The target is a bacterial WxcM-like domain-containing protein, possibly a single domain of it: MKPIPKHSDERGFLIEFLREDENILNFKGQVYASTISPGDIRGNHYHNEKTEIFCVLKGKLKVLIQNINSNKVDEFILDGNKEDLDRLLVPPKFAHTFTNIGNEEVILLAWGNKVHNHEDPDQYEFIIKKQ

The starting binder is a nanobody, numbered sequentially along its chain like the target: QVQLQESGGGLVQAGGSLRLSCAVSGITFSSYVMYWYRQAPGKQRELVAIITTKDRILYADSAKGRFTISRDNTKNTVYLQMDNLKPEDTAVYYCNAENQYGDYWGQGTQVTVSS

This is the structural model for those sequences.
Amino acid sequence: MKPIPKHSDERGFLIEFLREDENILNFKGQVYASTISPGDIRGNHYHNEKTEIFCVLKGKLKVLIQNINSNKVDEFILDGNKEDLDRLLVPPKFAHTFTNIGNEEVILLAWGNKVHNHEDPDQYEFIIKKQ
Amino acid sequence: QVQLQESGGGLVQAGGSLRLSCAVSGITFSSYVMYWYRQAPGKQRELVAIITTKDRILYADSAKGRFTISRDNTKNTVYLQMDNLKPEDTAVYYCNAENQYGDYWGQGTQVTVSS
């Protein structure tokens, strides 16, 4: 994970989510935001070609990450209440799942290095059993 | 004063079944996401299953199709039904309760699967 400064004052905060002078980015693709209600799970998929970077702006999100060729599950917390926020990079072929473990709505900011293609979305489900 | 107490472990032959229970006291159980983890000797702890406060469920690949997590908020208890057990399932199994305010662990219960 790679932290970014949270520039705060009495009015709120500002983050520089992605910068052109960072060497790991090609600056093509899309940025999106999503919300996750308390106790809900999102994700449960991997991409063959797409890399994504995630940051939580509000709330507390448990993130599970698994290379599709491995049984090892890595765990991360993305916490919008931290002094500096964490960015989590998810490379291709790493399945990821987001669980809102708190009692407030999570706001998730994301960038992907490829635009979503409705006819070929590059999204492959990692099956979970829902009750 | 928070207590998570696992039970239901033991010795079982390959192909057999066990049901683990974790009784929880000292917290508002219904507000916590519940997990099962396991740790085999010489290995890192690994996730087995999650059940959220809305009964959303996720399984690790090693558990899919064989294990079932459930919770009963009236009994403050989370369960793990383990079917078709294999020697590779031999581990100490831990329950974990987590939300934005707390992160609590049980002492663990041993599961041993013989061939």
């Amino acid at each position: 994970m790679k932290p970014i400064p949270k520039h705060s004052d009495e009015r709120g905060f500002l983050i520089e989510f992605l910068r052109e002078d960072e060497n790991i980015l090609n600056f093509k693709g899309q940025v999106y935001a999503s919300t996750i209600s308390p106790g809900d799970i999102r994700g449960n998929h991997y991409h063959n070609e797409k890399t994504e970077i995630f940051c939580v702006l509000k709330g507390k999100l448990k993130v599970l990450i698994q290379n599709i060729n491995s049984n090892k599950v890595d765990e991360f917390i993305l916490d919008g209440n931290k002094e500096d926020l964490d960015r989590l990079l998810v490379p291709p072929k790493f399945a990821h799942t987001f669980t809102n473990i708190g009692n407030e709505e999570v706001i998730l900011l994301a960038w992907g290095n490829k635009v979503h293609n409705h006819e070929d979305p590059d999204q492959y489900e990692f099956i979970i059993k829902k009750q | 004063q928070v207590q998570l107490q696992e039970s239901g472990g033991g010795l079982v032959q390959a192909g057999g079944s066990l049901r683990l229970s974790c009784a929880v006291s000292g917290i508002t159980f219904s507000s916590y996401v519940m997990y099962w983890y396991r740790q085999a000797p010489g290995k890192q702890r690994e996730l087995v299953a999650i059940i959220t406060t809305k009964d959303r469920i996720l399984y690790a690949d090693s558990a899919k199709g064989r294990f079932t997590i459930s919770r009963d908020n009236t009994k403050n208890t989370v369960y793990l039904q383990m079917d078709n057990l294999k020697p590779e399932d031999t581990a100490v199994y831990y329950c974990n309760a987590e939300n934005q305010y707390g992160d609590y662990w049980g002492q663990g219960t041993q599961v041993t699967v013989s061939s």

Every structure and binding outcome here is a prediction, and none comes from experiment.

When Y59E/N99I is introduced into the starting design, our baseline, predicted binding declines sharply. The binder's Tyr59 in CDR2 only grazes target Lys129, and its Asn99 in CDR3 only grazes target Ile101. The mutant has no reliable pose, and neither edit can be blamed individually.

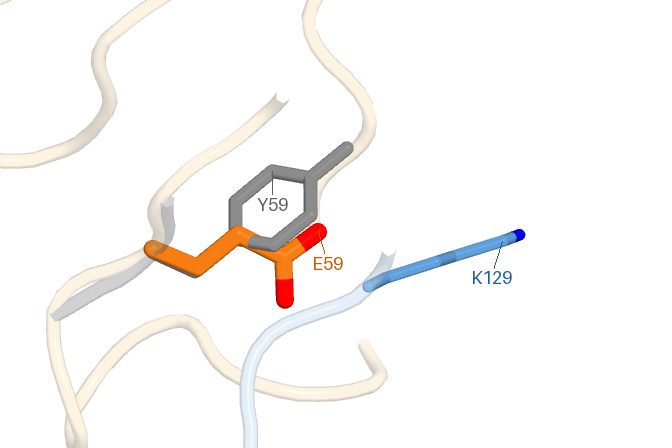
Y59E near target Lys129, overlaid on the baseline pose, with the old side chain gray, the new one orange and target residues blue. Throughout, dashed lines are the polar contacts of just the one model drawn; a bond that most other predictions lack is treated as absent in the text.

Per the model, I51F probably lowers affinity a great deal. The binder's Ile51, in CDR2, makes no lasting target contact, so lost contacts cannot explain the result. The larger ring may disturb the packing that supports the loop.

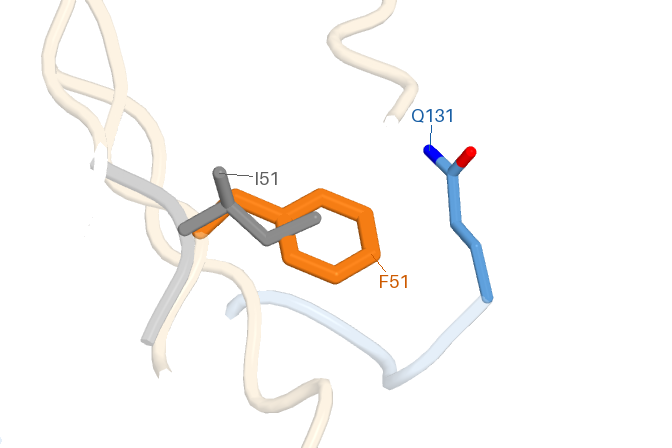
I51F with target Gln131.

If R56N/L58W is made, binding is likely to be much poorer. In the baseline's CDR2, Arg56 forms a salt bridge with target Asp40 and lies against Ile41, while Leu58 rests on target Thr97 and Ile128. With both replaced, the binder cannot be placed with confidence, and either edit could be responsible.

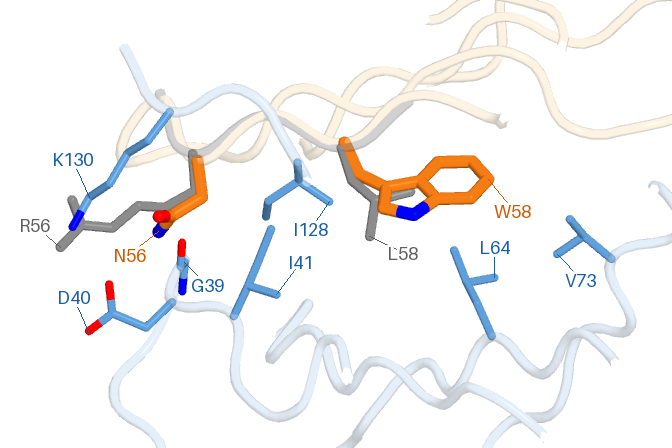
R56N/L58W overlaid on the baseline pose, with target Asp40, Ile41, Leu64, Val73 and Ile128.

The N99W mutant should bind far less avidly than the baseline. It trades the binder's light touch on target Ile101 for a bulky indole and yields no dependable pose. Asn99 may matter more for the shape of CDR3 than for direct contact.

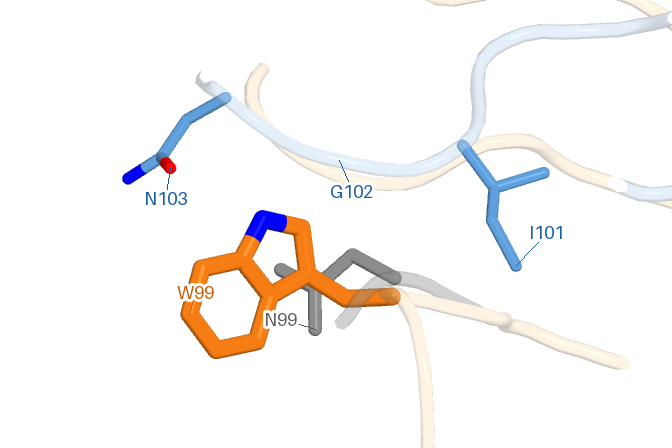
N99W overlaid on the baseline pose, with target Ile101, Gly102 and Asn103.

When R56L is introduced, predicted binding holds steady. The binder gives up its salt bridge from this position to target Asp40, but leucine lies against both Asp40 and Ile41. Nonpolar contact appears to be an adequate substitute, perhaps because binder Lys54 offers Asp40 another positive charge. With no gain, the baseline keeps Arg56.

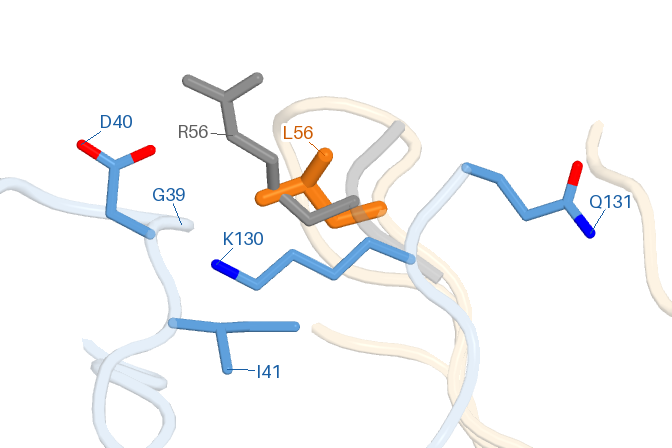
R56L with target Gly39, Asp40 and Ile41.

E98A probably does not alter affinity, according to the model. Glu98, in CDR3, pairs with target Lys62 and leans on Ile101, whereas alanine hardly reaches either. Binder Leu58 also leaves target Thr97. New contacts may compensate, since binder Val33, Tyr35 and Gln44 now meet target Thr99, Lys62 and Lys72, respectively. The edit is not kept.

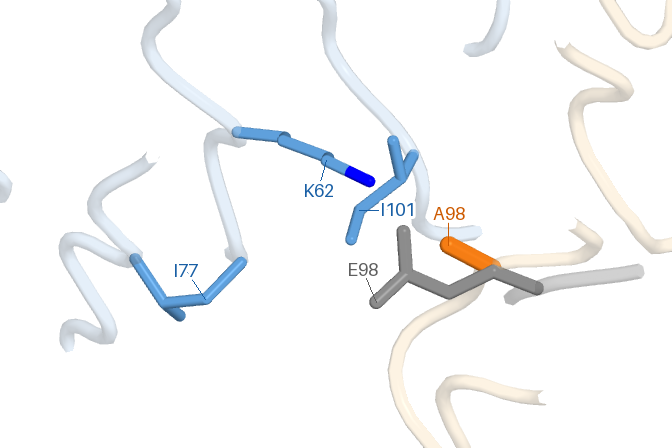
E98A with target Lys62, Ile77 and Ile101.

If D55W is made, binding is likely to be poorer. The binder's Asp55 has no persistent target contact, and the mutant lacks a convincing pose. The contacts offer no explanation, although a small polar residue may suit this CDR2 turn better than tryptophan.

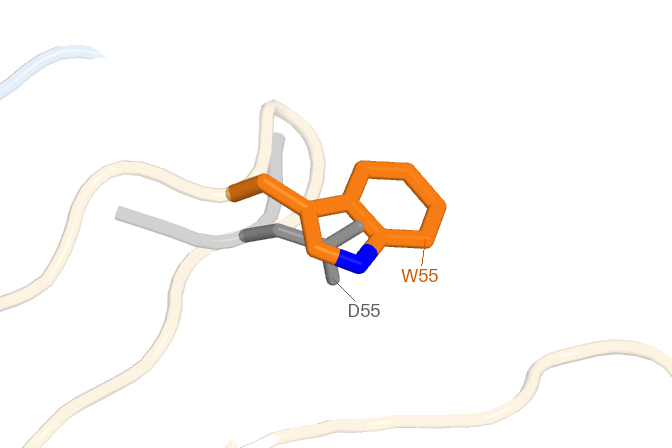
D55W, with no target residue close enough to draw.

The K54H mutant should bind much less avidly than the baseline. Lys54, in CDR2, lies along target Pro38, Gly39 and Asp40, hydrogen-bonding to the Pro38 backbone and forming a salt bridge with Asp40. Histidine is shorter and mostly uncharged at neutral pH, so it plausibly cannot do both jobs, and no firm pose emerges.

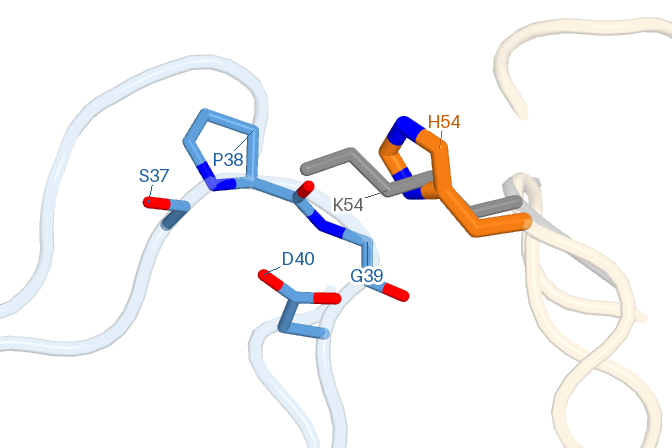
K54H with target Ser37, Pro38, Gly39 and Asp40.

When T52N/I57Q is introduced into CDR2, predicted binding falls steeply and the pose becomes uncertain. Binder Thr52 hydrogen-bonds to the backbone of target Gly39 and fits against Gly39 and Ile41, while binder Ile57 merely brushes target Lys129. Losing the threonine's close fit is a plausible cause, but the paired edits leave this unproven.

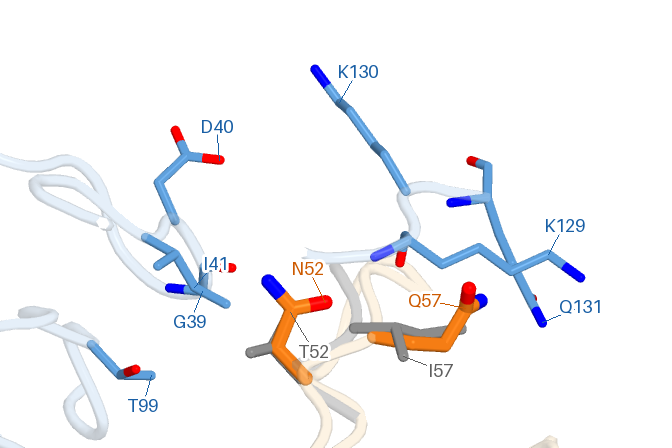
T52N/I57Q overlaid on the baseline pose, with target Gly39, Ile41 and Lys129.

Per the model, N99P probably weakens affinity severely, again leaving no reliable pose. Proline restricts the backbone and removes its amide hydrogen. Isoleucine (alongside Y59E), tryptophan and proline have all fared badly here, which suggests that the binder's Asn99 supports CDR3 despite its marginal contact with target Ile101.

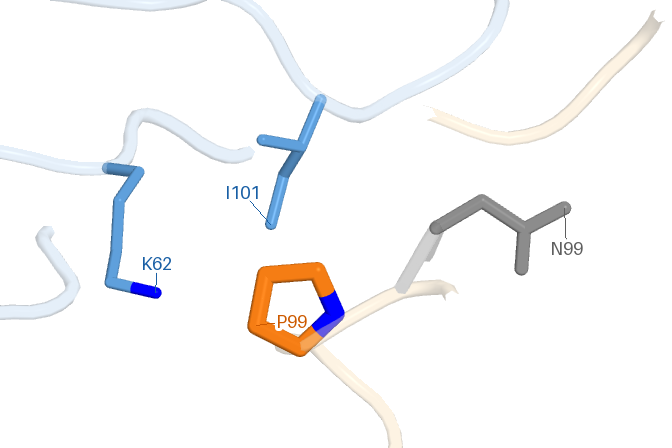
N99P overlaid on the baseline pose, with target Lys62 and Ile101.

If T53F is made, binding is likely to be better. Thr53, in CDR2, scarcely reaches target Pro38 and Gly39, whereas phenylalanine settles against both. Proline's ring and glycine's exposed backbone are good partners for a flat aromatic face, which may explain the gain. Binder Gln100 also adds a hydrogen bond through its backbone to target Lys60, while binder Lys54 loses some packing against target Asp40. This mutant becomes the baseline.

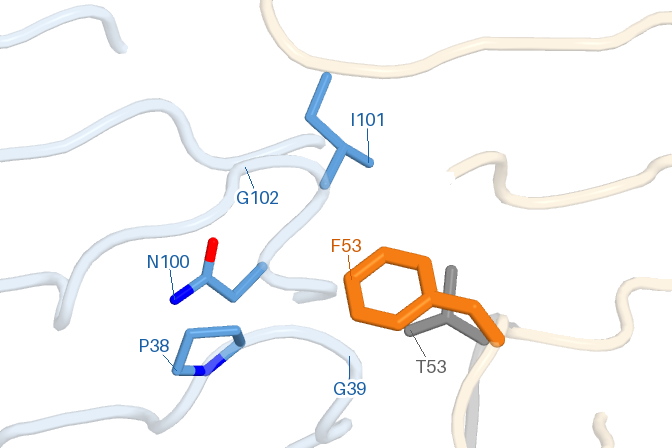
T53F with target Pro38, Gly39 and Ile101.

The L58W mutant should bind more avidly than this new baseline. Binder Leu58 now contacts target Ile41, Thr97 and Ile127. Tryptophan keeps Thr97 and exchanges the others for Leu64 and Val73, a hydrophobic strand-side patch that seems to suit a broad ring. In the binder's framework, Leu47 also reaches target Leu64, and Asp61 hydrogen-bonds to target Gln66. The earlier loss with R56N/L58W may therefore reflect Asn56 or the absence of Phe53. L58W is carried forward.

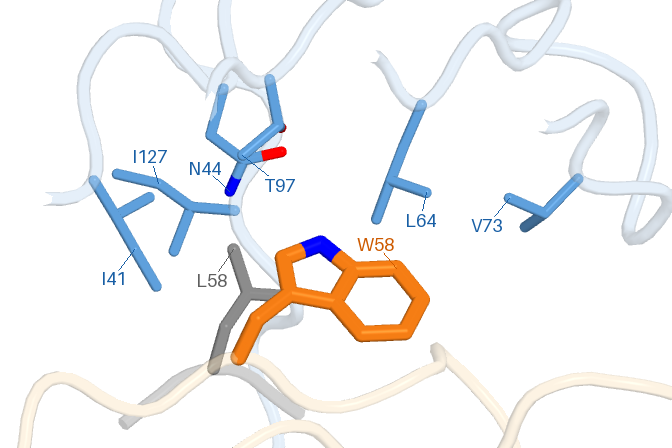
L58W with target Ile41, Leu64, Val73, Thr97 and Ile127.

When S31K is introduced, predicted binding is essentially unchanged. Neither serine nor lysine at this CDR1 position keeps a regular contact with the target, so the added charge apparently finds no partner. The baseline stands.

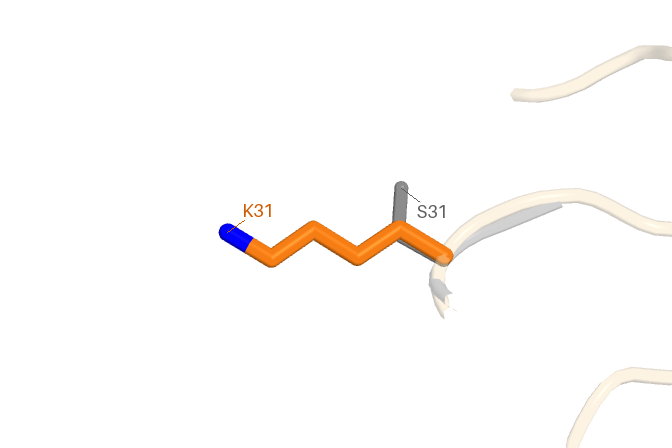
S31K, with no target residue close enough to draw.

The model indicates that V33T probably lowers affinity greatly. Val33, in CDR1, sits against target Ile101. Threonine has nearly the same shape but replaces a methyl group with a hydroxyl, and the mutant has no trustworthy pose. The likely reason is the cost of burying a polar group against a hydrocarbon side chain.

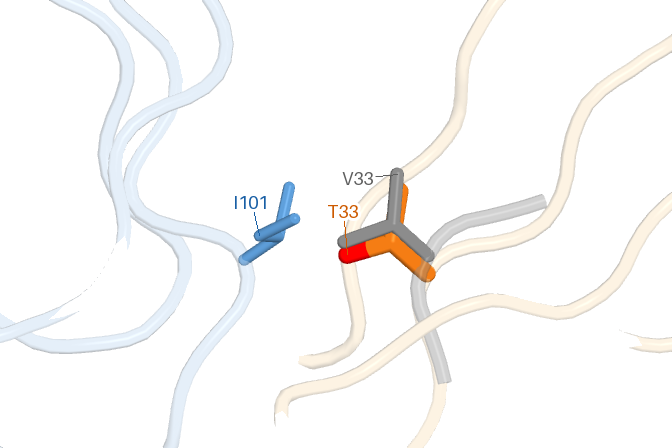
V33T with target Ile101.

If S31K/Y35S is made in CDR1, binding is likely to be stronger. Binder Lys31 now rests on target Asn103 and hydrogen-bonds to it through its own backbone. Binder Tyr35 only skims target Lys62 and Ile101, and serine makes no stable contact there. Binder Tyr37 gains a hydrogen bond to target Lys62 and binder Leu47 meets target Glu75, although binder Asp61 leaves target Phe126. Since S31K alone is neutral, the gain appears to need Y35S, by itself or together with Lys31. Removing the ring may let neighboring residues settle closer. Both edits enter the baseline.

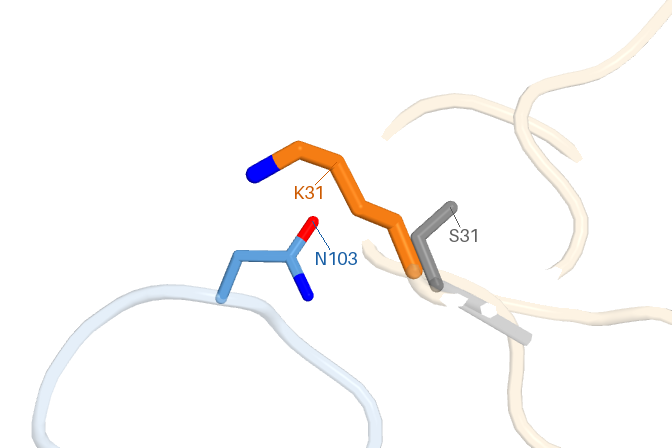
S31K with target Asn103.

The E98L mutant should bind about as well as the baseline. Leucine keeps the contact with target Ile101 but cannot form the salt bridge to Lys62. Binder Gln100 gains a backbone-to-backbone hydrogen bond with target Ile101 and loses its packing on Asn103. As with alanine, the salt bridge seems dispensable, but nothing is gained and Glu98 stays.

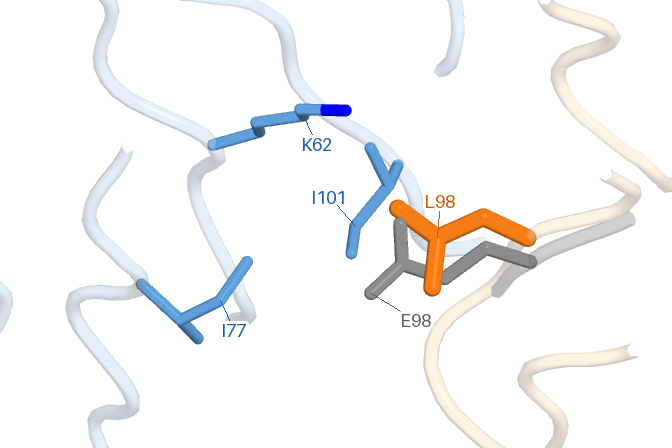
E98L with target Lys62, Ile77 and Ile101.

The best design carries S31K/Y35S/T53F/L58W, has a confidently modelled interface and is predicted to bind far better than the start: QVQLQESGGGLVQAGGSLRLSCAVSGITFSKYVMSWYRQAPGKQRELVAIITFKDRIWYADSAKGRFTISRDNTKNTVYLQMDNLKPEDTAVYYCNAENQYGDYWGQGTQVTVSS

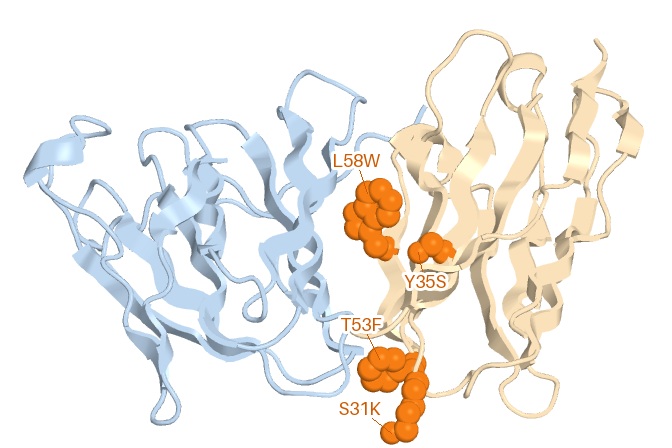
The final complex, with the target pale blue, the binder pale orange and the side chains that differ from the start as orange spheres.

For this target, the predictions favor a binder whose CDR2 closely follows the target's Pro38 to Ile41 segment. The binder's Thr52 and Lys54 hydrogen-bond to the backbone there, the long, positive Lys54 also pairs with target Asp40, and an aromatic ring at binder position 53 covers target Pro38 and Gly39. With that ring present, a large aromatic at binder position 58 suits target Leu64, Val73 and Thr97.

Target Ile101 is best met by a nonpolar side chain at binder position 33, and a small residue at position 35 is favored in the company of Lys31. Binder Lys31 and Gln100 engage target Asn103, and binder Tyr37 hydrogen-bonds to target Lys62 and Glu75, though Tyr37 and Gln100 are untested by editing. The salt bridges from binder positions 56 and 98 look optional, since leucine serves about as well at either.

The predictions argue against a hydroxyl at binder position 33, histidine at 54, bulky rings at 51 or 55, and hydrophobic residues or proline in place of Asn99. The binder's Ile51, Asp55 and Asn99 have little or no contact with the target, yet replacing them is predicted to weaken binding.